Student: The target is a DksA/TraR C4-type zinc finger protein from Burkholderiales: MRSLLRHRLDDLERRLLDMSQTIDVLLRESAGDSASGWTARDSVPRSRTVETALSEVRTALARFEDGSYGLCGTCGAPIEPERLASRPQVLRCRFCEQQG

The starting design is an 84-residue minibinder: QIRIPILDEDATEEEREKAIKQIKKAIEKIIKKAKKKGPAKLAVAMKFVDFLAELLIAIMNGSYTPEADLELKNNNQTFEATIQ

Structure prediction before any mutation:
């Protein structure tokens, strides 16, 4: 189970990074012309979903390295196995996620 | 017009990969088209890109469901109306 989840996270990271870089390249093609030594735009669009998911995946992979994968980042309890099976990048148990 | 194959629990790995490729291509086309129309249209398009990214991640995780497919059809209709 855990080696399968690690493999899924590695694959997901690669795919999310590819998408993040693709979006970044597409958005930068004209931004370079408007960045005459200074950019005034704080609102350059990014995909919030892609960047959030990439951050979650990288955090989950780091937890594999330090031995804490599968533990809720808020309360420390084991994350429900069905949540990990459907979303291996999940970082919090259902209870803590509902509390906000 | 964006067309994404309907996936169910019986979808093969090949069908999932095809859907992933189609969603990626749709995201690229949306961004390219919206950039030509200006920052306001791009900002709106990026919200639809976020929805497509949610579906892409769900497909990658093997958790795509018929309910998500119905939601995609509704959002695609809304997106097409918005960019007209």
């Amino acid at each position: 189970m855990r080696s399968l989840l690690r493999h899924r996270l590695d694959d997901l990271e690669r795919r999310l990074l590819d998408m993040s870089q693709t979006i970044d390249v597409l958005l930068r093609e004209s931004a370079g012309d408007s960045a005459s030594g200074w950019t005034a735009r704080d609102s350059v669009p990014r995909s919030r979903t892609v960047e959030t998911a990439l951050s979650e995946v990288r955090t989950a992979l780091a937890r594999f390295e330090d031995g804490s994968y599968g533990l809720c980042g808020t309360c420390g309890a084991p994350i429900e196995p069905e949540r990990l099976a459907s979303r291996p990048q999940v970082l919090r148990c259902r209870f803590c996620e509902q509390q906000g | 017009q964006i067309r994404i194959p309907i996936l169910d629990e019986d979808a093969t790995e090949e069908e999932r990969e095809k859907a992933i490729k189609q969603i990626k291509k749709a995201i690229e086309k949306i961004i390219k088209k919206a950039k030509k129309k200006g920052p306001a249209k791009l900002a709106v398009a990026m919200k639809f890109v976020d929805f497509l990214a949610e579906l892409l991640i769900a497909i990658m995780n093997g958790s795509y469901t018929p309910e998500a497919d119905l939601e995609l059809k509704n959002n695609n209709q809304t997106f097409e109306a918005t960019i007209q």

Where do they meet?

Tutor: The binder's first two helices cover a mostly helical site. Target Leu12, Leu16, Met19, Ile23, Leu26 and Leu27 form a hydrophobic strip, bordered by charged Arg15 and Asp18 and a polar stretch from Ser47 to Thr49. Every structure and binding outcome here is computed, with nothing measured in a lab.

Student: Each trial edits the parent sequence, the best binder so far. What do L42I and L56R, in helix 2, do?

Tutor: Predicted binding is improved, and both are kept. Branched Ile42 retains leucine's contacts with target Leu27 and Pro45 and adds Trp38. Leu56 only grazed target Met19, while Arg56 sits near target Arg15, a like charge. The extra packing may outweigh repulsion, but neither edit is isolated.

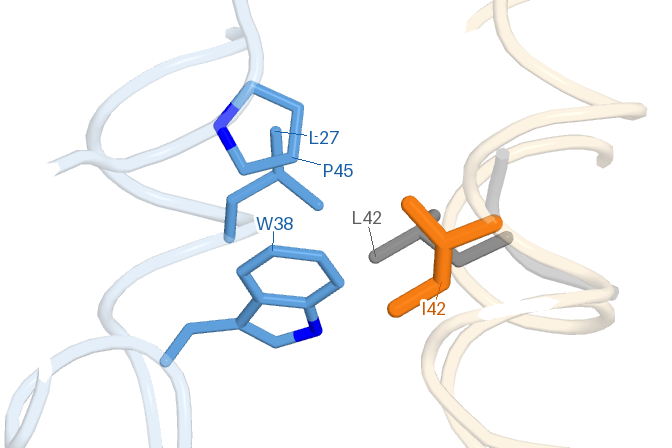
L42I beside target Leu27, Trp38 and Pro45, with the old side chain gray, the new one orange and target residues blue. Only one of the repeated predictions is pictured each time, with dashes for its possible hydrogen bonds; the text counts only contacts that most of the models share.

Student: What about K35L, P39G and L72E, one in each helix?

Tutor: They come out far behind in the prediction. Lys35 hydrogen-bonded to the backbone of target Leu26 and Glu29; leucine's side chain cannot, and rests against Ser30 and Trp38 instead. Gly39 gives up proline's packing on target Trp38. Position 72 has no lasting contact either way.

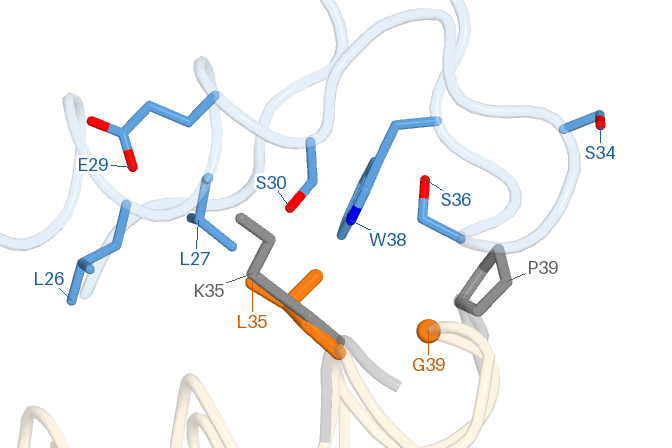
K35L and P39G with target Leu26, Leu27, Glu29, Ser30 and Trp38.

Student: And K36R with V49L?

Tutor: Predicted binding is much weaker, with no reliable placement of the binder. Lys36 had no persistent contact, and Val49, in helix 2, only brushed target Ile23 and Ser47. Leucine might crowd that spot, but the contacts don't settle it.

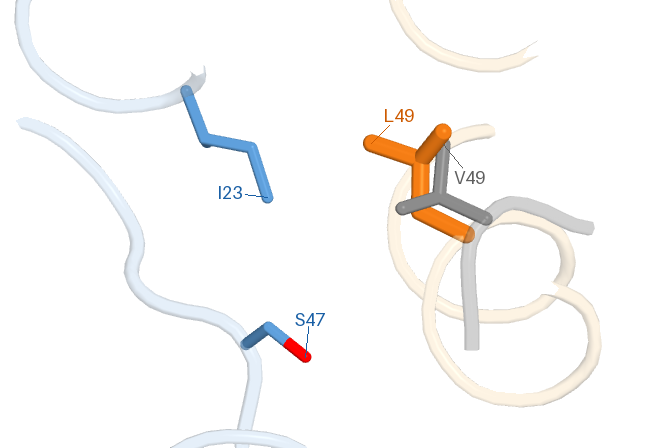
V49L near target Ile23 and Ser47.

Student: How do K24W, E28Y and M60D fare?

Tutor: Predicted binding is sharply reduced. In helix 1, Trp24 loses lysine's salt bridge to target Asp18 and its packing on Met19, while Tyr28 keeps target Leu26 but loses Thr22. In helix 2, Asp60 still touches target Leu12 and turns methionine's packing on Arg15 into a salt bridge, apparently too little compensation.

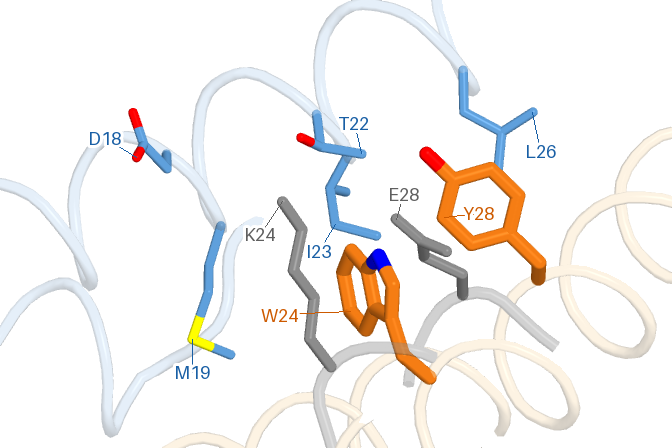
K24W and E28Y with target Asp18, Met19, Thr22 and Leu26.

Student: Suppose we take K24E and A68P.

Tutor: That pair falls far behind in the prediction, and no convincing complex forms. Glu24 would put a negative charge where lysine paired with target Asp18. Ala68 had no stable contact, but proline could disrupt helix 3, so either edit may be responsible.

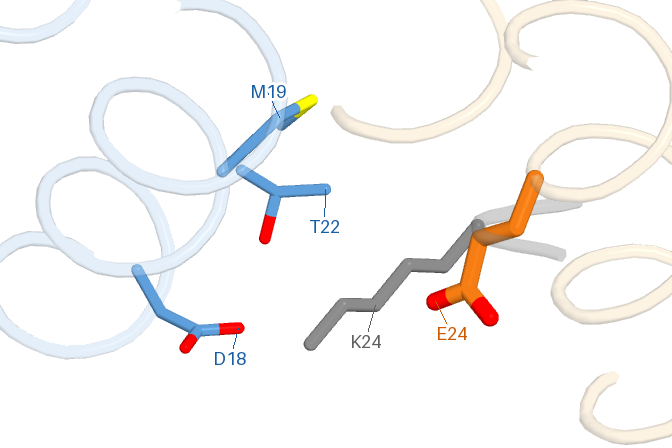
K24E by target Asp18, Met19 and Thr22.

Student: What happens with P39G, I42L and N61D, all in helix 2?

Tutor: Predicted binding is far weaker. Gly39 loses target Trp38, and Leu42 holds only Leu27. Asp61 keeps asparagine's hydrogen bond to target Gln89 and gains a salt bridge to Arg87, but loses a backbone hydrogen bond with Arg8.

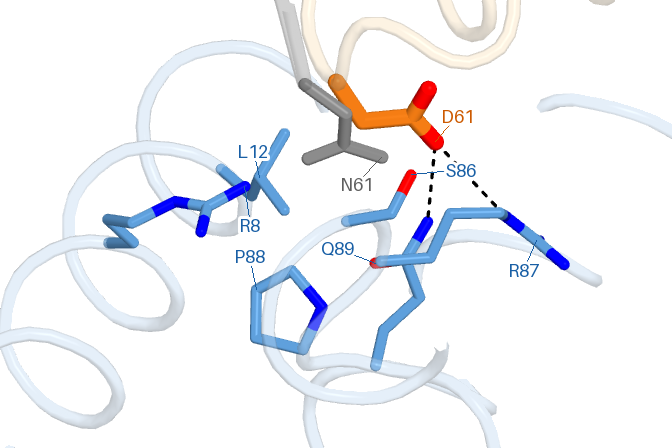
N61D among target Arg8, Arg87 and Gln89.

Student: And P39M with N61Y?

Tutor: Predicted binding drops steeply, leaving the pose uncertain. Methionine replaces the rigid ring that lay against target Trp38, and bulky tyrosine replaces a small amide bonded to target Gln89. Either might disturb the fit.

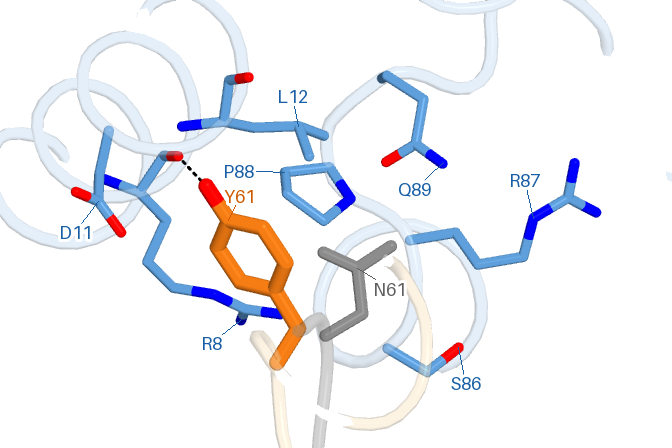
N61Y near target Arg8, Arg87 and Gln89.

Student: What if it's just P39G and I42L?

Tutor: These also come out far behind in the prediction, so the earlier drop doesn't require N61D. Gly39 again leaves target Trp38, and Leu42 touches Leu27 and Trp38 but not Pro45. Binder Lys24 and Ile27 also lose target Met19. Flexible glycine may loosen the start of helix 2.

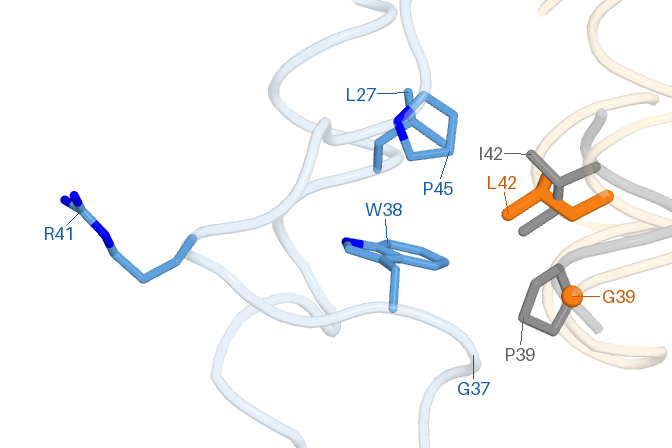
I42L and P39G with target Leu27, Trp38 and Pro45.

Student: How about D50G and E54L, midway along helix 2?

Tutor: Predicted binding is greatly reduced, with no dependable pose. Asp50 hydrogen-bonded to target Ser47 and the backbone of Arg48 and Thr49, and glycine has no side chain to do that. Glu54 only skimmed target Thr49, so I suspect the lost aspartate matters more.

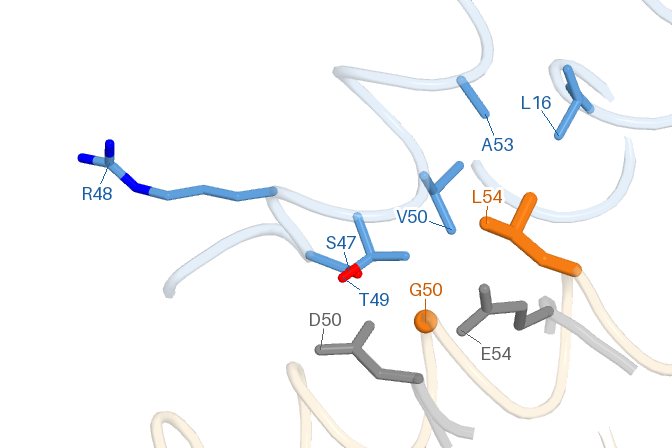
D50G and E54L facing target Ser47, Arg48 and Thr49.

Student: What comes of L7P, E13P and K47R?

Tutor: They come out ahead in the prediction and join the parent sequence. None of these positions holds a target contact before or after, though binder Lys35 gains a salt bridge to target Glu29. Prolines in a loop and at the start of helix 1 might stiffen the binder, but the contacts offer no direct explanation.

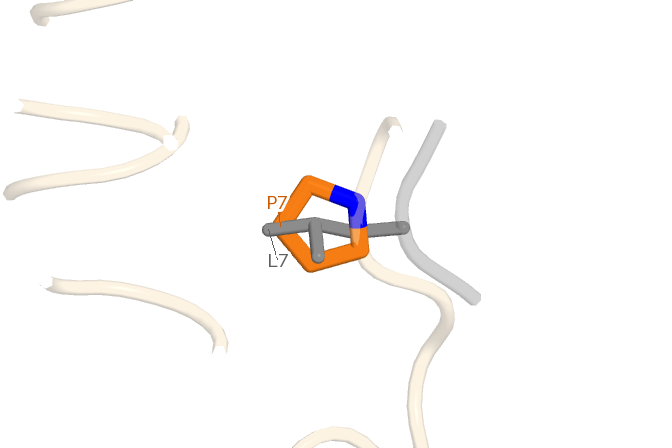
L7P, with no target residue close enough to be drawn.

Student: What about E17R and E54A?

Tutor: Predicted binding is much weaker. Glu17, in helix 1, formed a salt bridge with target Arg15; Arg17 carries the same charge as that partner and makes no lasting contact. Ala54 only just reaches target Thr49, where glutamate packed. Binder Lys24 and Ile27 lose target Met19 too.

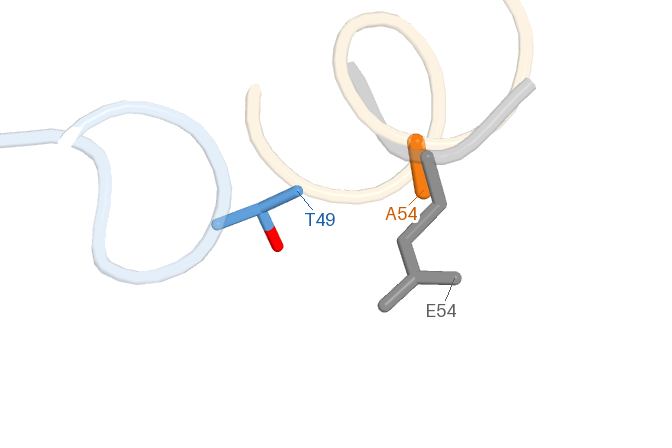
E54A next to target Thr49.

Student: And I27V with S63V?

Tutor: Predicted binding is stronger, so both carry forward. In helix 1, the smaller Val27 keeps isoleucine's contacts with target Met19 and Ile23. Loop residue Ser63 had no regular partner, whereas Val63 lies against target Ser86. Binder Asn61 also gains hydrogen bonds to target Arg8 and Gln89, suggesting this end sits more snugly.

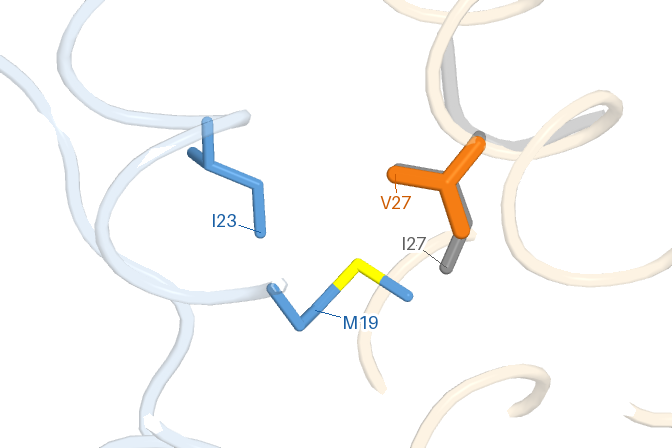
I27V against target Met19 and Ile23.

Student: What do E54D and L70T change?

Tutor: Predicted binding is essentially unchanged, and the parent sequence stays. The shorter Asp54 keeps its charge but only grazes target Thr49, while position 70, in helix 3, makes no sustained contact either way. Glutamate's full reach seems dispensable.

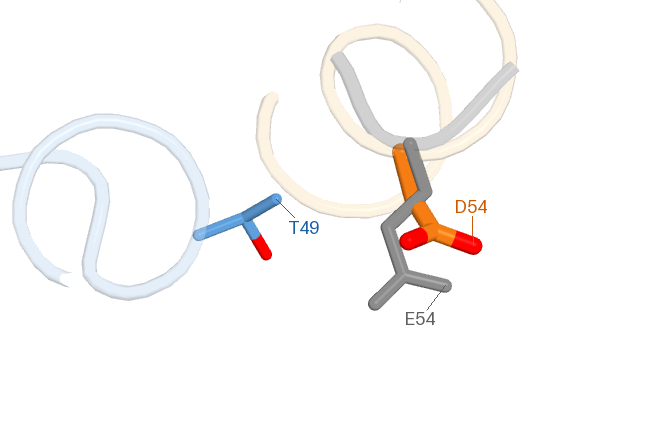
E54D beside target Thr49.

Student: How do I20V and K24Y do, both in helix 1?

Tutor: The prediction puts them far behind. Shorter Val20 loses isoleucine's contact with target Arg15. Tyr24 touches target Met19 and hydrogen-bonds to the Arg15 backbone, but cannot form the Asp18 salt bridge. Binder Val27, Glu28 and Lys32 also shed contacts while helix 2 gains some, hinting at a shifted fit.

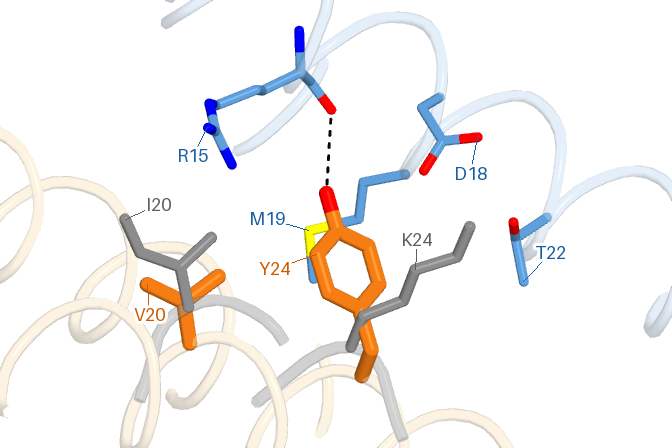
K24Y and I20V with target Arg15, Asp18, Met19 and Thr22.

Student: And V49H with I57T, in helix 2?

Tutor: Predicted binding is heavily reduced, and the binder finds no clear position. Ile57 rested on target Leu16, a greasy partner that probably suits smaller, polar threonine less well. Histidine also adds bulk near target Ile23, as leucine did earlier.

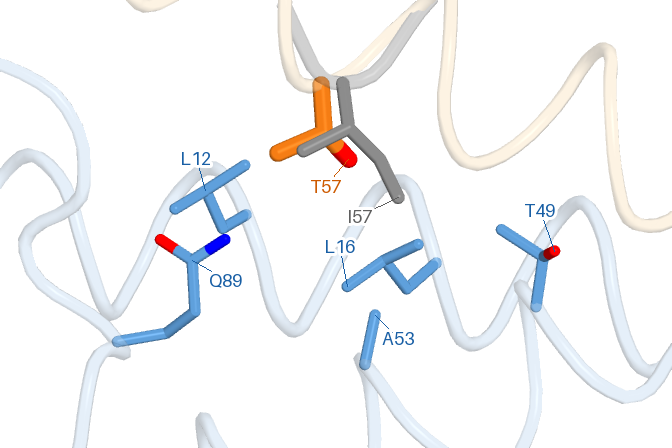
I57T, laid onto the earlier design's pose, near target Leu12, Leu16 and Thr49.

Student: What about K35L, I42L and E54L?

Tutor: They come out behind in the prediction, by a plain rather than a large margin. Leu35 keeps target Leu27 and Ser30 but loses Leu26, including the backbone hydrogen bond. Leu42 adds target Pro45, and Leu54 meets Thr49 as glutamate did. Binder Lys24 and Val27 lose target Met19. The milder drop hints that glycines at 39 and 50 contributed to the earlier ones, though the parent sequence differs.

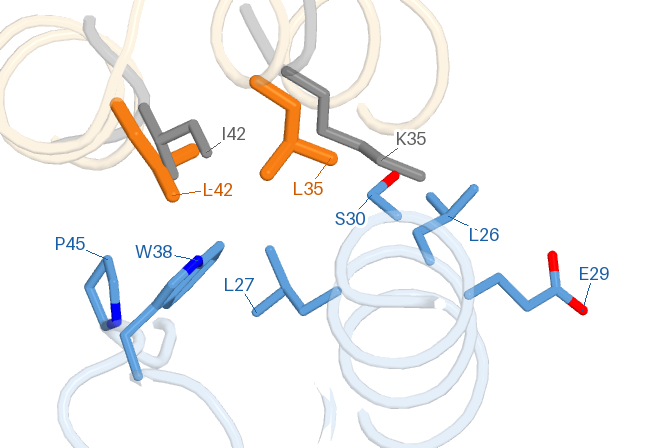
K35L and I42L with target Leu26, Leu27, Ser30 and Pro45.

Student: How do E28A, K35Y and M60H turn out?

Tutor: Predicted binding is far weaker, without a trustworthy pose. Glu28 lay on target Thr22 and Leu26, Lys35 bonded to the Leu26 backbone, and Met60 covered target Leu12 and Arg15. A methyl group and two rigid rings may be poor substitutes for those long, flexible chains.

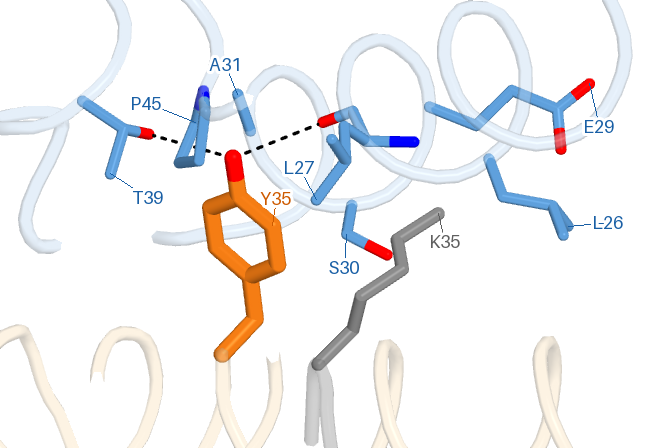
K35Y near target Leu26, Leu27 and Ser30.

Student: And I42A with E54T?

Tutor: Predicted binding falls a long way, and the placement is again uncertain. Alanine removes most of the side chain that touched target Leu27, while threonine, a poorer helix former, replaces the glutamate on target Thr49. Either could contribute.

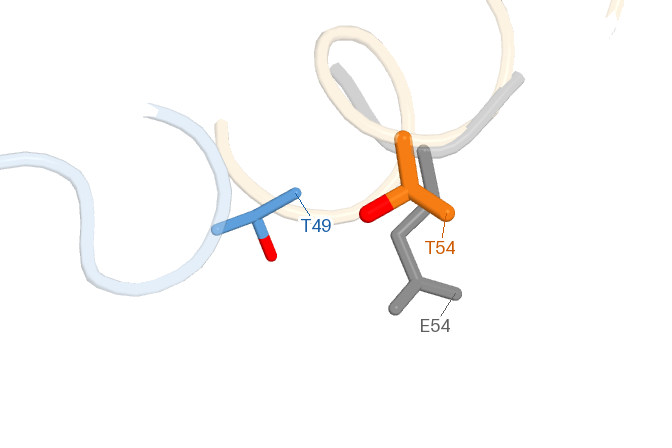
E54T, laid onto the earlier design's pose, beside target Thr49.

Student: Which design is best overall?

Tutor: The one carrying L7P, E13P, I27V, L42I, K47R, L56R and S63V, which comes out far ahead of the start with a confidently predicted interface: QIRIPIPDEDATPEEREKAIKQIKKAVEKIIKKAKKKGPAKIAVAMRFVDFLAELRIAIMNGVYTPEADLELKNNNQTFEATIQ

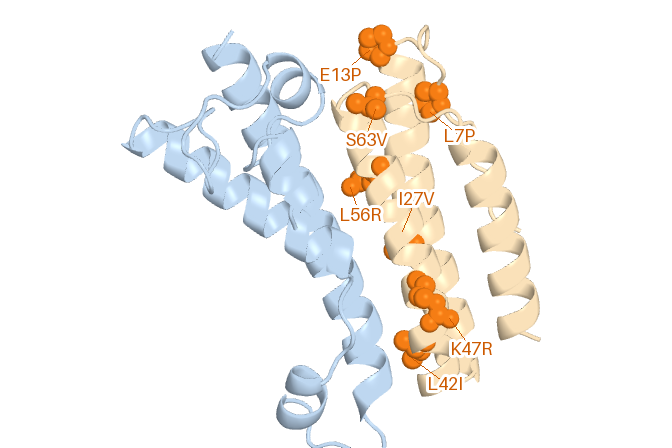
The whole final complex, with the target pale blue, the binder pale orange and side chains that differ from the start as orange spheres.

Student: So what does this target want from a binder?

Tutor: Edits always came in groups, so these preferences are inferences. The predictions favor aliphatic side chains along the target's hydrophobic strip: binder Val27 and Ile31 on Met19, Ile23 and Leu26, Ile42 on Leu27, Ile57 on Leu16, and Met60 on Leu12. The long chains of binder Glu28 and Lys32 also cover target Leu26, and Val63 extends the packing to target Ser86.

Around that strip, they favor matched polar partners: binder Glu17 with target Arg15, Lys24 with Asp18, Lys35 with the Leu26 backbone, Asp50 with Ser47 through Thr49, and Asn61 with Arg8 and Gln89. Position 54 accepts either acidic residue.

They argue against reversing the charge at binder position 17 or 24, putting aromatics at 24 or 35, replacing Pro39 or Asp50, enlarging Val49, and shrinking Ile42 or Ile57. A new salt bridge elsewhere is not enough to make up for lost contacts in these predictions, so keep the existing polar pairs and the packing between them.